# Mutating a minibinder against UPF0102 protein CQA42_01165

The binder covers an exposed β-strand edge and the neighbouring hydrophobic loops of its target, UPF0102 protein CQA42_01165 from Campylobacterales. It is a 71-residue minibinder that pairs its first strand with that edge and lays its second helix alongside. All structures and binding effects here are computed, not measured.

Target sequence: MKNNKLSSRQKGNIAENRAKEYLLDNGFEIITSNYYTPYGEIDIIATKDNIYHFIEVKSGDKIEPLLNITQKKLERIYKSIDIYLSKNNIDVIYSVDVIRICRDKIDFFSNVSYG

Starting binder: MKRKEDFYAAIYDIKTGFELELNQPPEQLKEIVKQKLDEETKAGVRIALEIAMRNFPDKREEYLEVLKILN

Folding the sequences together gives this model.
């Protein structure tokens, strides 16, 4: 029986693959994806020029990405980053980024956290 | 943490390979948003402006002026 409609999980996987392709095309190296911690998931962990990028991927026709990144969400992201850095004994400069995917557009927003 | 820019934004058109970078100060952004932009590009620019206002609250009024021009 054919499945004629993509699930939300399948649409999210397609968006993450497009984000990874964009990152690779722009000189990033992908370390891992879908990194789970007790505080949440980091969609993509990548590096470029000795900077670690912790990237959230968002997709959809209508987007409110900054309204969805609250101070509480950022705190959870930072806790997940701390777990990753501690487990890997990494002391690095890092950035928290967002990739937005909508139709024919890929938007890359780097260093979206409050500094 | 990224070393020199507080933020960086790039709007990329998958179909054509076009990329628009939006990491300039508000005066430069005003010139960019005066261009004829399609609706998907405008959406990306709005998001970049919201990030800029969060990162630079002291410049919020200047970024709001850019947003008025965009809309």
């Amino acid at each position: 029986m054919k499945n004629n409609k993509l699930s939300s999980r399948q649409k999210g996987n397609i968006a993450e693959n497009r984000a990874k392709e964009y990152l690779l095309d722009n000189g990033f190296e992908i370390i891992t994806s879908n990194y789970y911690t007790p505080y949440g998931e980091i969609d993509i962990i990548a590096t470029k020029d000795n900077i670690y990028h912790f990237i959230e991927v968002k997709s959809g026709d209508k987007i409110e990405p900054l309204l969805n990144i609250t101070q509480k969400k950022l705190e959870r992201i930072y806790k997940s980053i701390d777990i990753y850095l501690s487990k890997n004994n990494i002391d690095v400069i890092y950035s928290v980024d967002v990739i937005r995917i909508c139709r024919d557009k890929i938007d890359f927003f780097s260093n979206v956290s409050y500094g | 943490m990224k070393r020199k820019e507080d933020f960086y934004a790039a709007i990329y058109d998958i179909k054509t390979g076009f990329e628009l970078e939006l990491n300039q100060p508000p005066e430069q952004l005003k010139e960019i948003v005066k261009q004829k932009l399609d609706e998907e590009t405008k959406a990306g620019v709005r998001i970049a402006l919201e990030i800029a206002m969060r990162n630079f609250p002291d410049k919020r009024e200047e970024y709001l002026e850019v947003l008025k021009i965009l809309n």

Each design is built on the working design, the best so far, and compared with it. Mutations carry forward only if they improve predicted binding.

## A9L/E50R

Binder Ala9, in the first strand, grazes target Phe108 and Phe109, while Glu50, in the second helix, rests on target Leu66. The model suggests that A9L/E50R leaves affinity far lower than before. No reliable binding mode emerges; leucine may crowd the paired strands, but either mutation could be responsible.

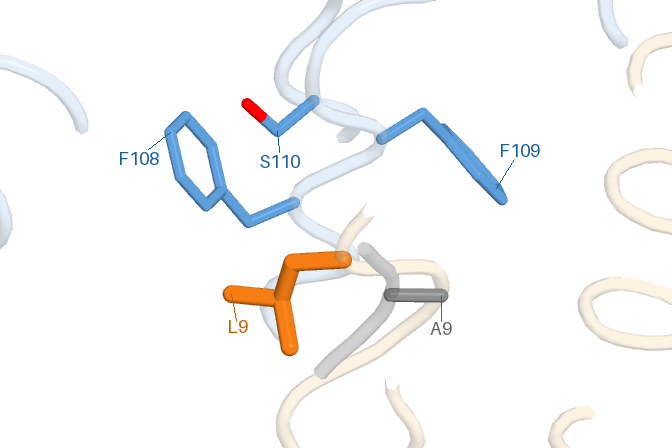
A9L beside target Phe108, Phe109 and Ser110, with the old side chain gray, the new one orange and target residues blue. Throughout, dashed lines are the polar contacts of just the one model drawn; the text follows the consensus of the predictions, so the two can differ.

## R3T/Y12I

Binder loop residue Arg3 brushes target Ile51, and Tyr12 meets target Ile106 through both packing and a backbone hydrogen bond. Put simply, R3T/Y12I is predicted to make the binder stick much less tightly. Its placement becomes uncertain, perhaps because branched isoleucine cannot replace a flat ring.

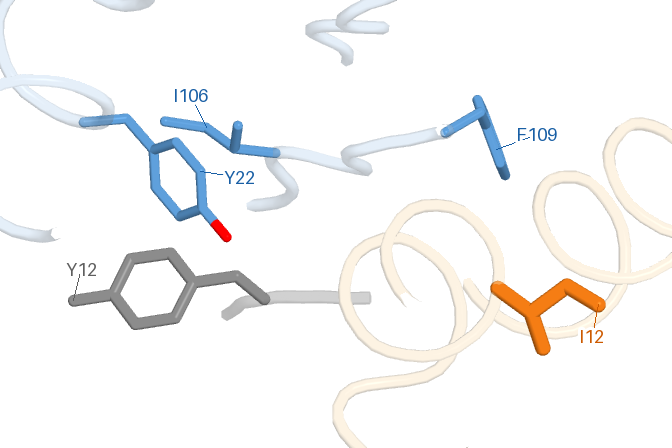
Y12I with target Tyr22, Ile106 and Phe109.

## E50R/I51V

On the binder's helix, Glu50 and Ile51 both contact target Leu66, and Ile51 also reaches Phe109 and Val112. With E50R/I51V in place, predicted binding is weaker than for the working design. Arg50 only skims target Pro65 and Leu66, and Val51 keeps just Val112. Thinner coverage of this hydrophobic patch probably outweighs new contacts elsewhere, though the two mutations cannot be separated.

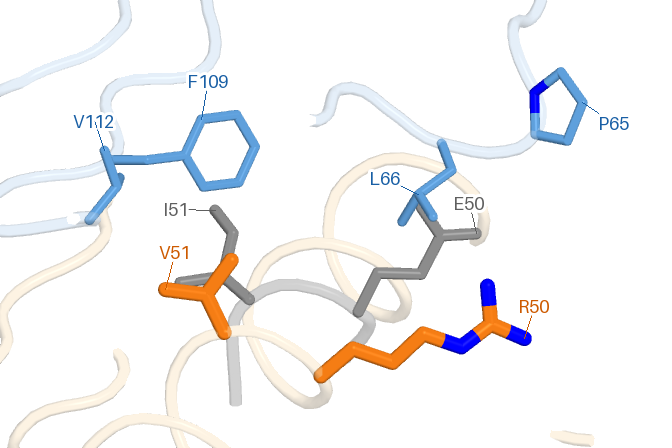
E50R/I51V with target Pro65, Leu66, Phe109 and Val112.

## I11K

Binder Ile11, in the middle of the pairing strand, lies against target Asp107. The model suggests that I11K lowers affinity sharply. A salt bridge might seem possible, yet no dependable complex forms. Isoleucine's strong preference for β-strands may matter more than charge complementarity.

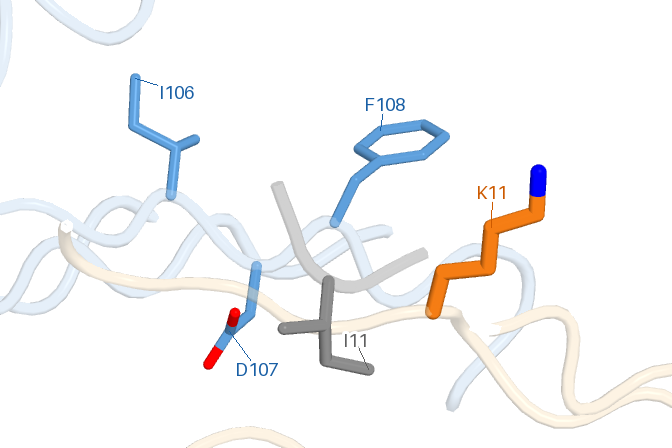
I11K with target Ile106, Asp107 and Phe108.

## D38N

Asp38, in a binder loop, forms a salt bridge with target Lys105. D38N is expected to make the binder hold on far less tightly. The model cannot place this variant with confidence. Asparagine is similar in size but neutral, which points to the lost charge.

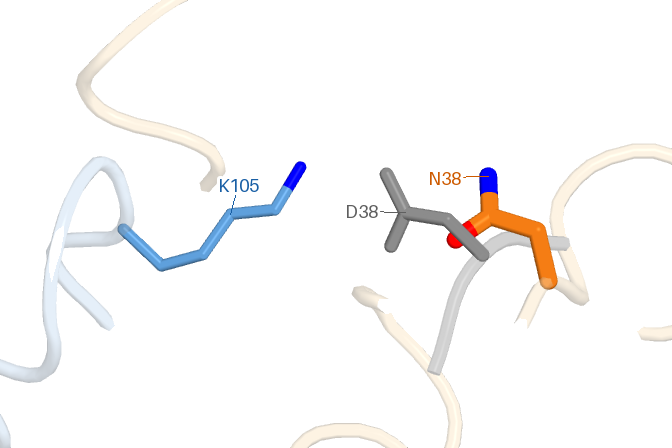
D38N with target Lys105.

## Y12F

Binder Tyr12 pairs with the backbone of target Ile106 and leans its ring on the same residue. With Y12F in place, computed binding is stronger, and this becomes the working design. Phe12 keeps both interactions. Elsewhere, binder Ile47 gains target Leu67, while binder Lys15 loses its salt bridge to Asp104 and binder Ile51 loses Leu66. A ring without a hydroxyl may suit its nonpolar neighbour better, although these contact changes do not clearly explain the gain.

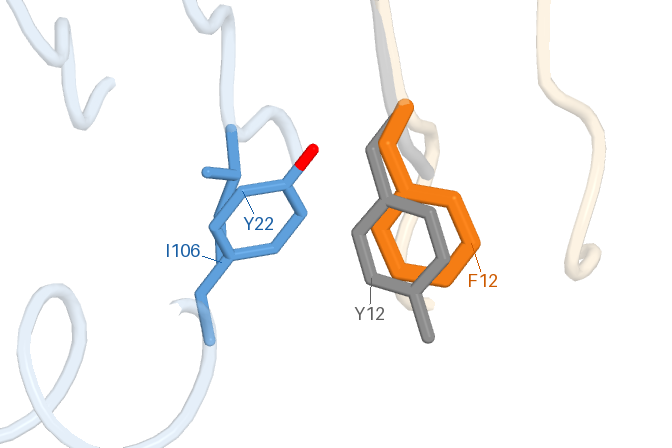
Y12F with target Tyr22 and Ile106.

## K2Y/F12V

Lys2, in the binder's N-terminal loop, now only grazes target Ile93 and Tyr94, while Phe12 sits on target Ile106. The model suggests that K2Y/F12V leaves affinity much lower. There is no trustworthy complex to inspect. Valine may be too short to cover Ile106, but Tyr2 could also contribute.

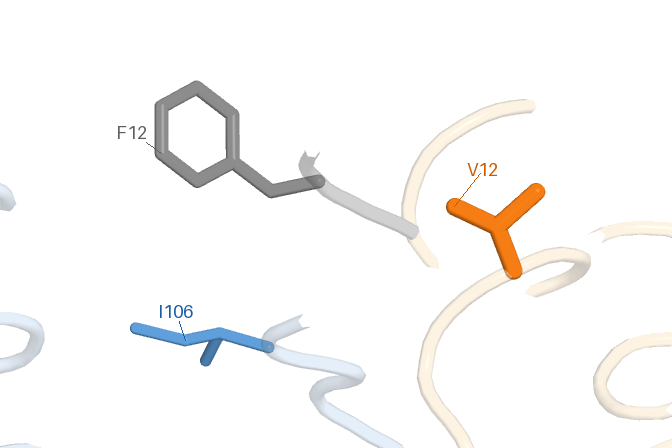
F12V with target Ile106.

## K2Y/K15Y

This design replaces the lightly engaged binder Lys2 along with Lys15, a loop residue resting on target Asp104. In short, K2Y/K15Y greatly loosens the predicted grip, leaving no well-defined docking. Removing a positive charge beside Asp104 is one possible cause, though it is not isolated here.

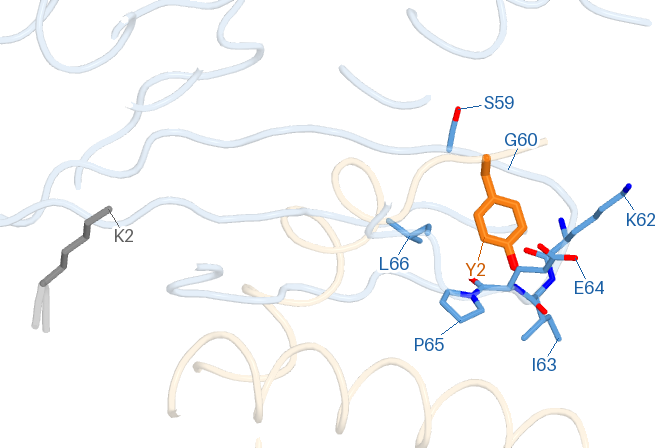
K2Y with target Ile63, Glu64, Pro65 and Leu66.

## M1Q

Met1, at the binder's N-terminus, has no persistent target contact. With M1Q in place, modelled binding is far weaker than for the working design. The binder's position becomes unreliable, and the contacts offer no explanation.

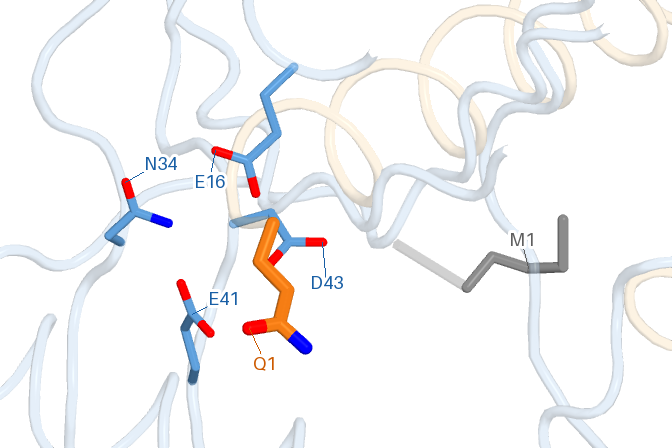
M1Q with target Glu16, Asn34, Glu41 and Asp43.

## D13E/I51V

Binder strand residue Asp13 forms a salt bridge with target Lys105, and binder Ile51 covers target Phe109 and Val112. The model suggests that D13E/I51V costs a great deal of affinity. Both mutations are conservative, yet no convincing arrangement survives. A longer acid could misalign the bridge, a smaller hydrophobe could leave a gap, or both.

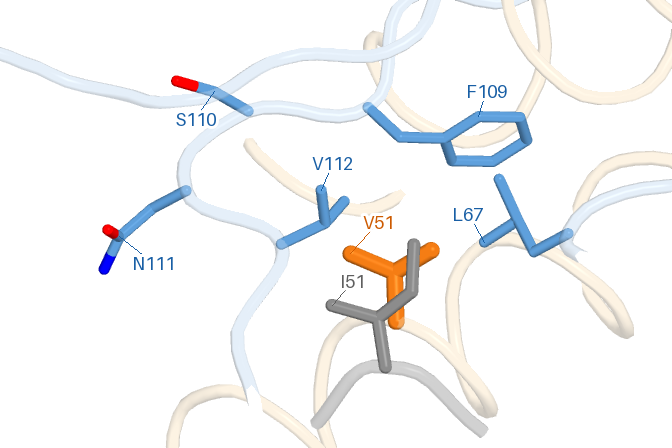
I51V with target Leu67, Phe109 and Val112.

## I14R

Just past the first strand, binder Ile14 makes a backbone hydrogen bond with target Asp104 and nestles against it and Ile106. Put simply, I14R is predicted to make the binder stick less tightly. Arg14 preserves those contacts but comes close to target Arg18, so repulsion is a likely cause. Binder Ile11 gains target Phe109, but Ile47 loses target Leu67 and Asn55 loses its hydrogen bond to target Asn111.

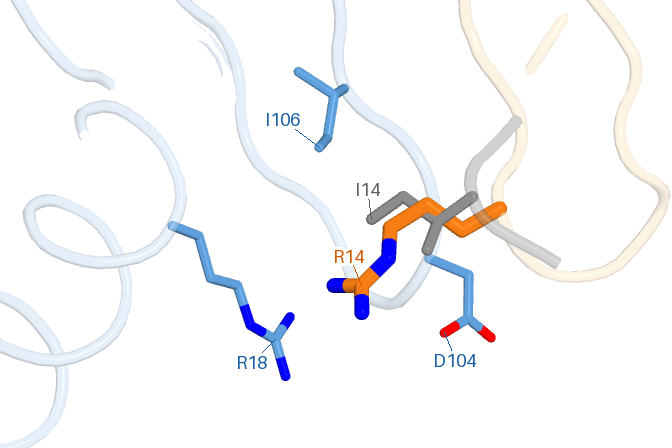
I14R with target Arg18, Asp104 and Ile106.

## A48D

Ala48 points from the binder's helix onto target Phe109. With A48D in place, predicted binding is much weaker. The partners find no clear fit, plausibly because burying a carboxylate against an aromatic ring strips away its water without supplying a polar partner.

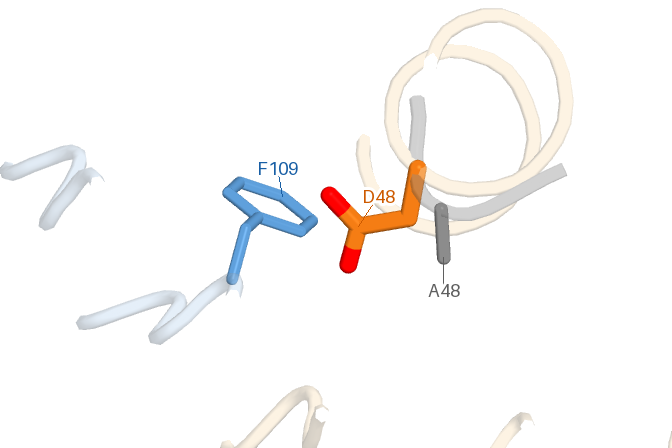
A48D with target Phe109.

## E40R

Early in the same helix, binder Glu40 forms a salt bridge with target Arg103. The model suggests that E40R leaves affinity far below that of the working design. The geometry is uncertain, but reversing the charge probably turns attraction into repulsion near target Arg103 and Lys105.

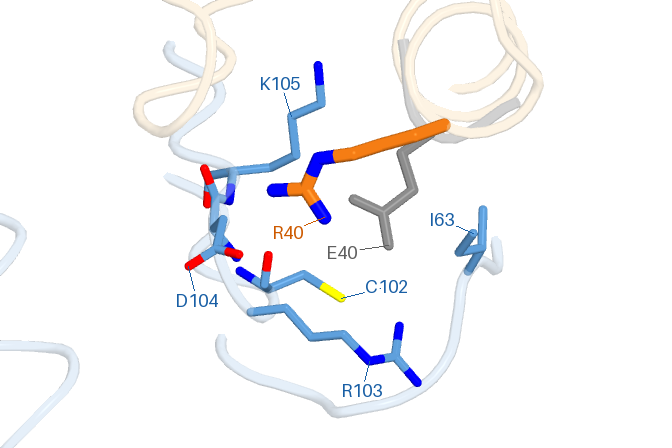
E40R with target Ile63, Arg103 and Lys105.

## K2Y/R3M

Binder Lys2 has glancing contact with target Ile93 and Tyr94, as Arg3 does with target Asn111. K2Y/R3M is expected to make the binder cling far less tightly. No credible docking remains, a loss that such light contacts do not account for.

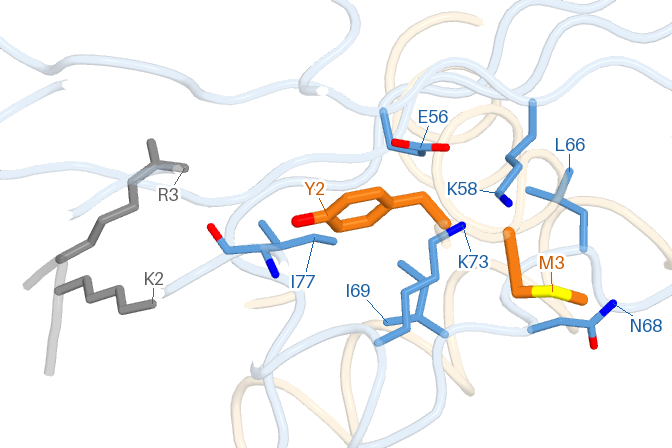
K2Y/R3M with target Leu66, Asn68, Ile69 and Lys73.

## F12W

Binder Phe12 holds its ring against target Ile106 within the strand pairing. With F12W in place, computed binding is much weaker. The complex is poorly defined; the larger indole may not fit a site that accepts phenylalanine or tyrosine.

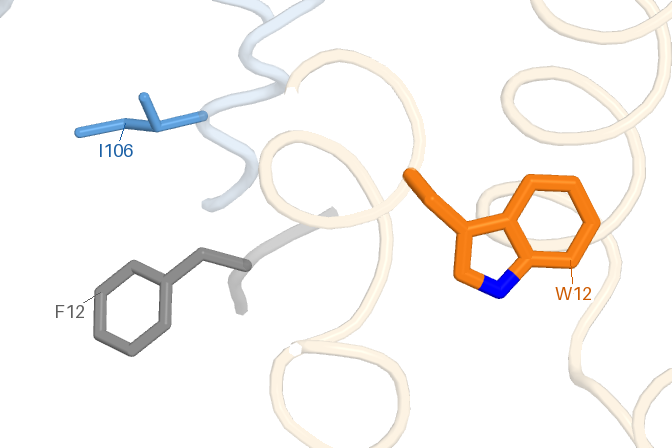
F12W with target Ile106.

## K15S

Binder Lys15 lies against target Asp104, without a salt bridge in the working design. The model suggests that K15S reduces affinity steeply, with no settled orientation for the binder. Serine presumably lacks the reach and positive charge that suit this acidic neighbour.

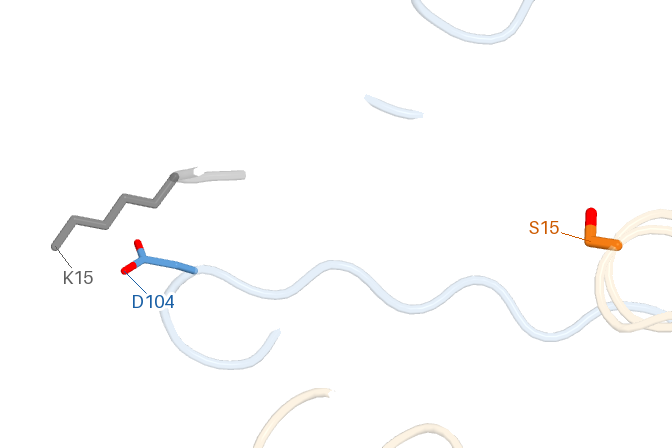
K15S with target Asp104.

## R3W/A9N

Binder Arg3 skims target Asn111, and Ala9 sits at the fringe of target Phe108 and Phe109. In plain terms, R3W/A9N makes the predicted hold much looser. The binding mode is unresolved. Polar asparagine may suit those rings poorly, though the bulky tryptophan could equally be at fault.

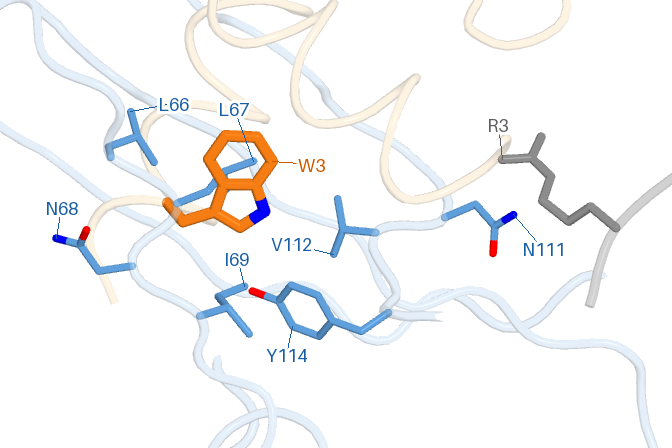
R3W with target Leu67, Asn111, Val112 and Tyr114.

## D6Y/E19R

Binder Asp6, in the loop before the first strand, just reaches target Asn111, and Glu19, in the second strand, brushes target Tyr22. With D6Y/E19R in place, predicted binding is far stronger, and both mutations join the working design. Tyr6 lies against target Asn111 and hydrogen-bonds to it through its own backbone, while Arg19 hydrogen-bonds to target Asn26. The larger side chains seem to turn marginal contacts into useful ones, but neither can be credited alone.

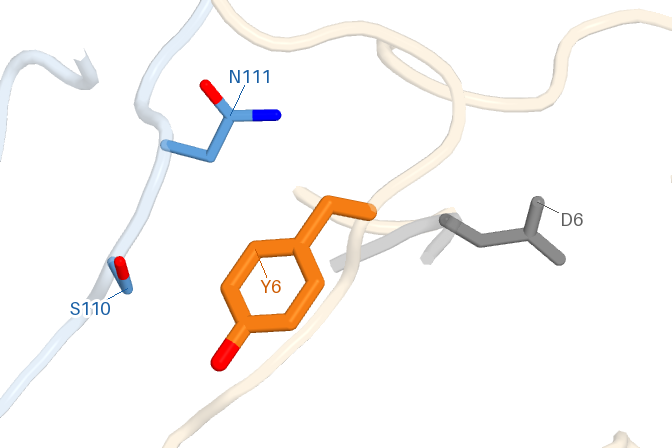
D6Y with target Ser110 and Asn111.

## What this target wants from a binder

The best design overall is D6Y/Y12F/E19R, with predicted binding far stronger than at the start.

Its sequence: MKRKEYFYAAIFDIKTGFRLELNQPPEQLKEIVKQKLDEETKAGVRIALEIAMRNFPDKREEYLEVLKILN

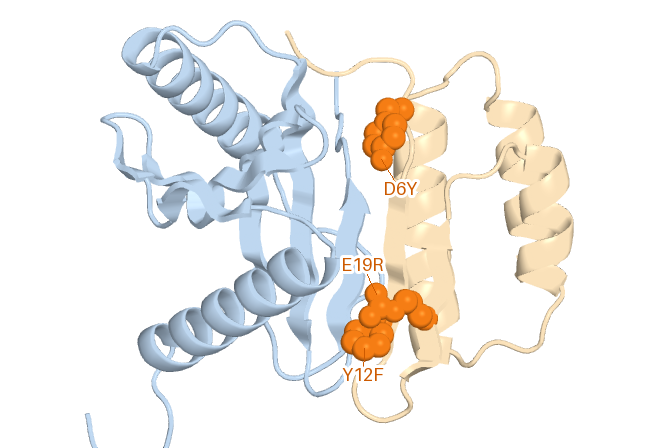
The whole complex, with the target pale blue, the binder pale orange and the D6Y/Y12F/E19R side chains as orange spheres.

The predictions favor a binder whose residues 8, 10, 12 and 14 make backbone hydrogen bonds with target Ser110, Phe108, Ile106 and Asp104. Along this stretch they prefer phenylalanine to tyrosine or tryptophan at 12, and isoleucine to the basic residues tried at 11 and 14. On the helix, they favor nonpolar Ile47, Ala48 and Ile51 over the patch around target Phe109, and argue against an acid at 48 and, less certainly, a smaller residue at 51.

At the rim, the favored charges complement the target: binder Asp38 and Glu40 near target Lys105 and Arg103, although the Asp38 bridge is absent from the best design, and binder Lys15 beside target Asp104. Tyr6 and Arg19 are favored as a pair. The binder's first three residues end up along target Val92 to Tyr94, and because every design altering them has weaker predicted binding, usually with other mutations present, they are best left alone.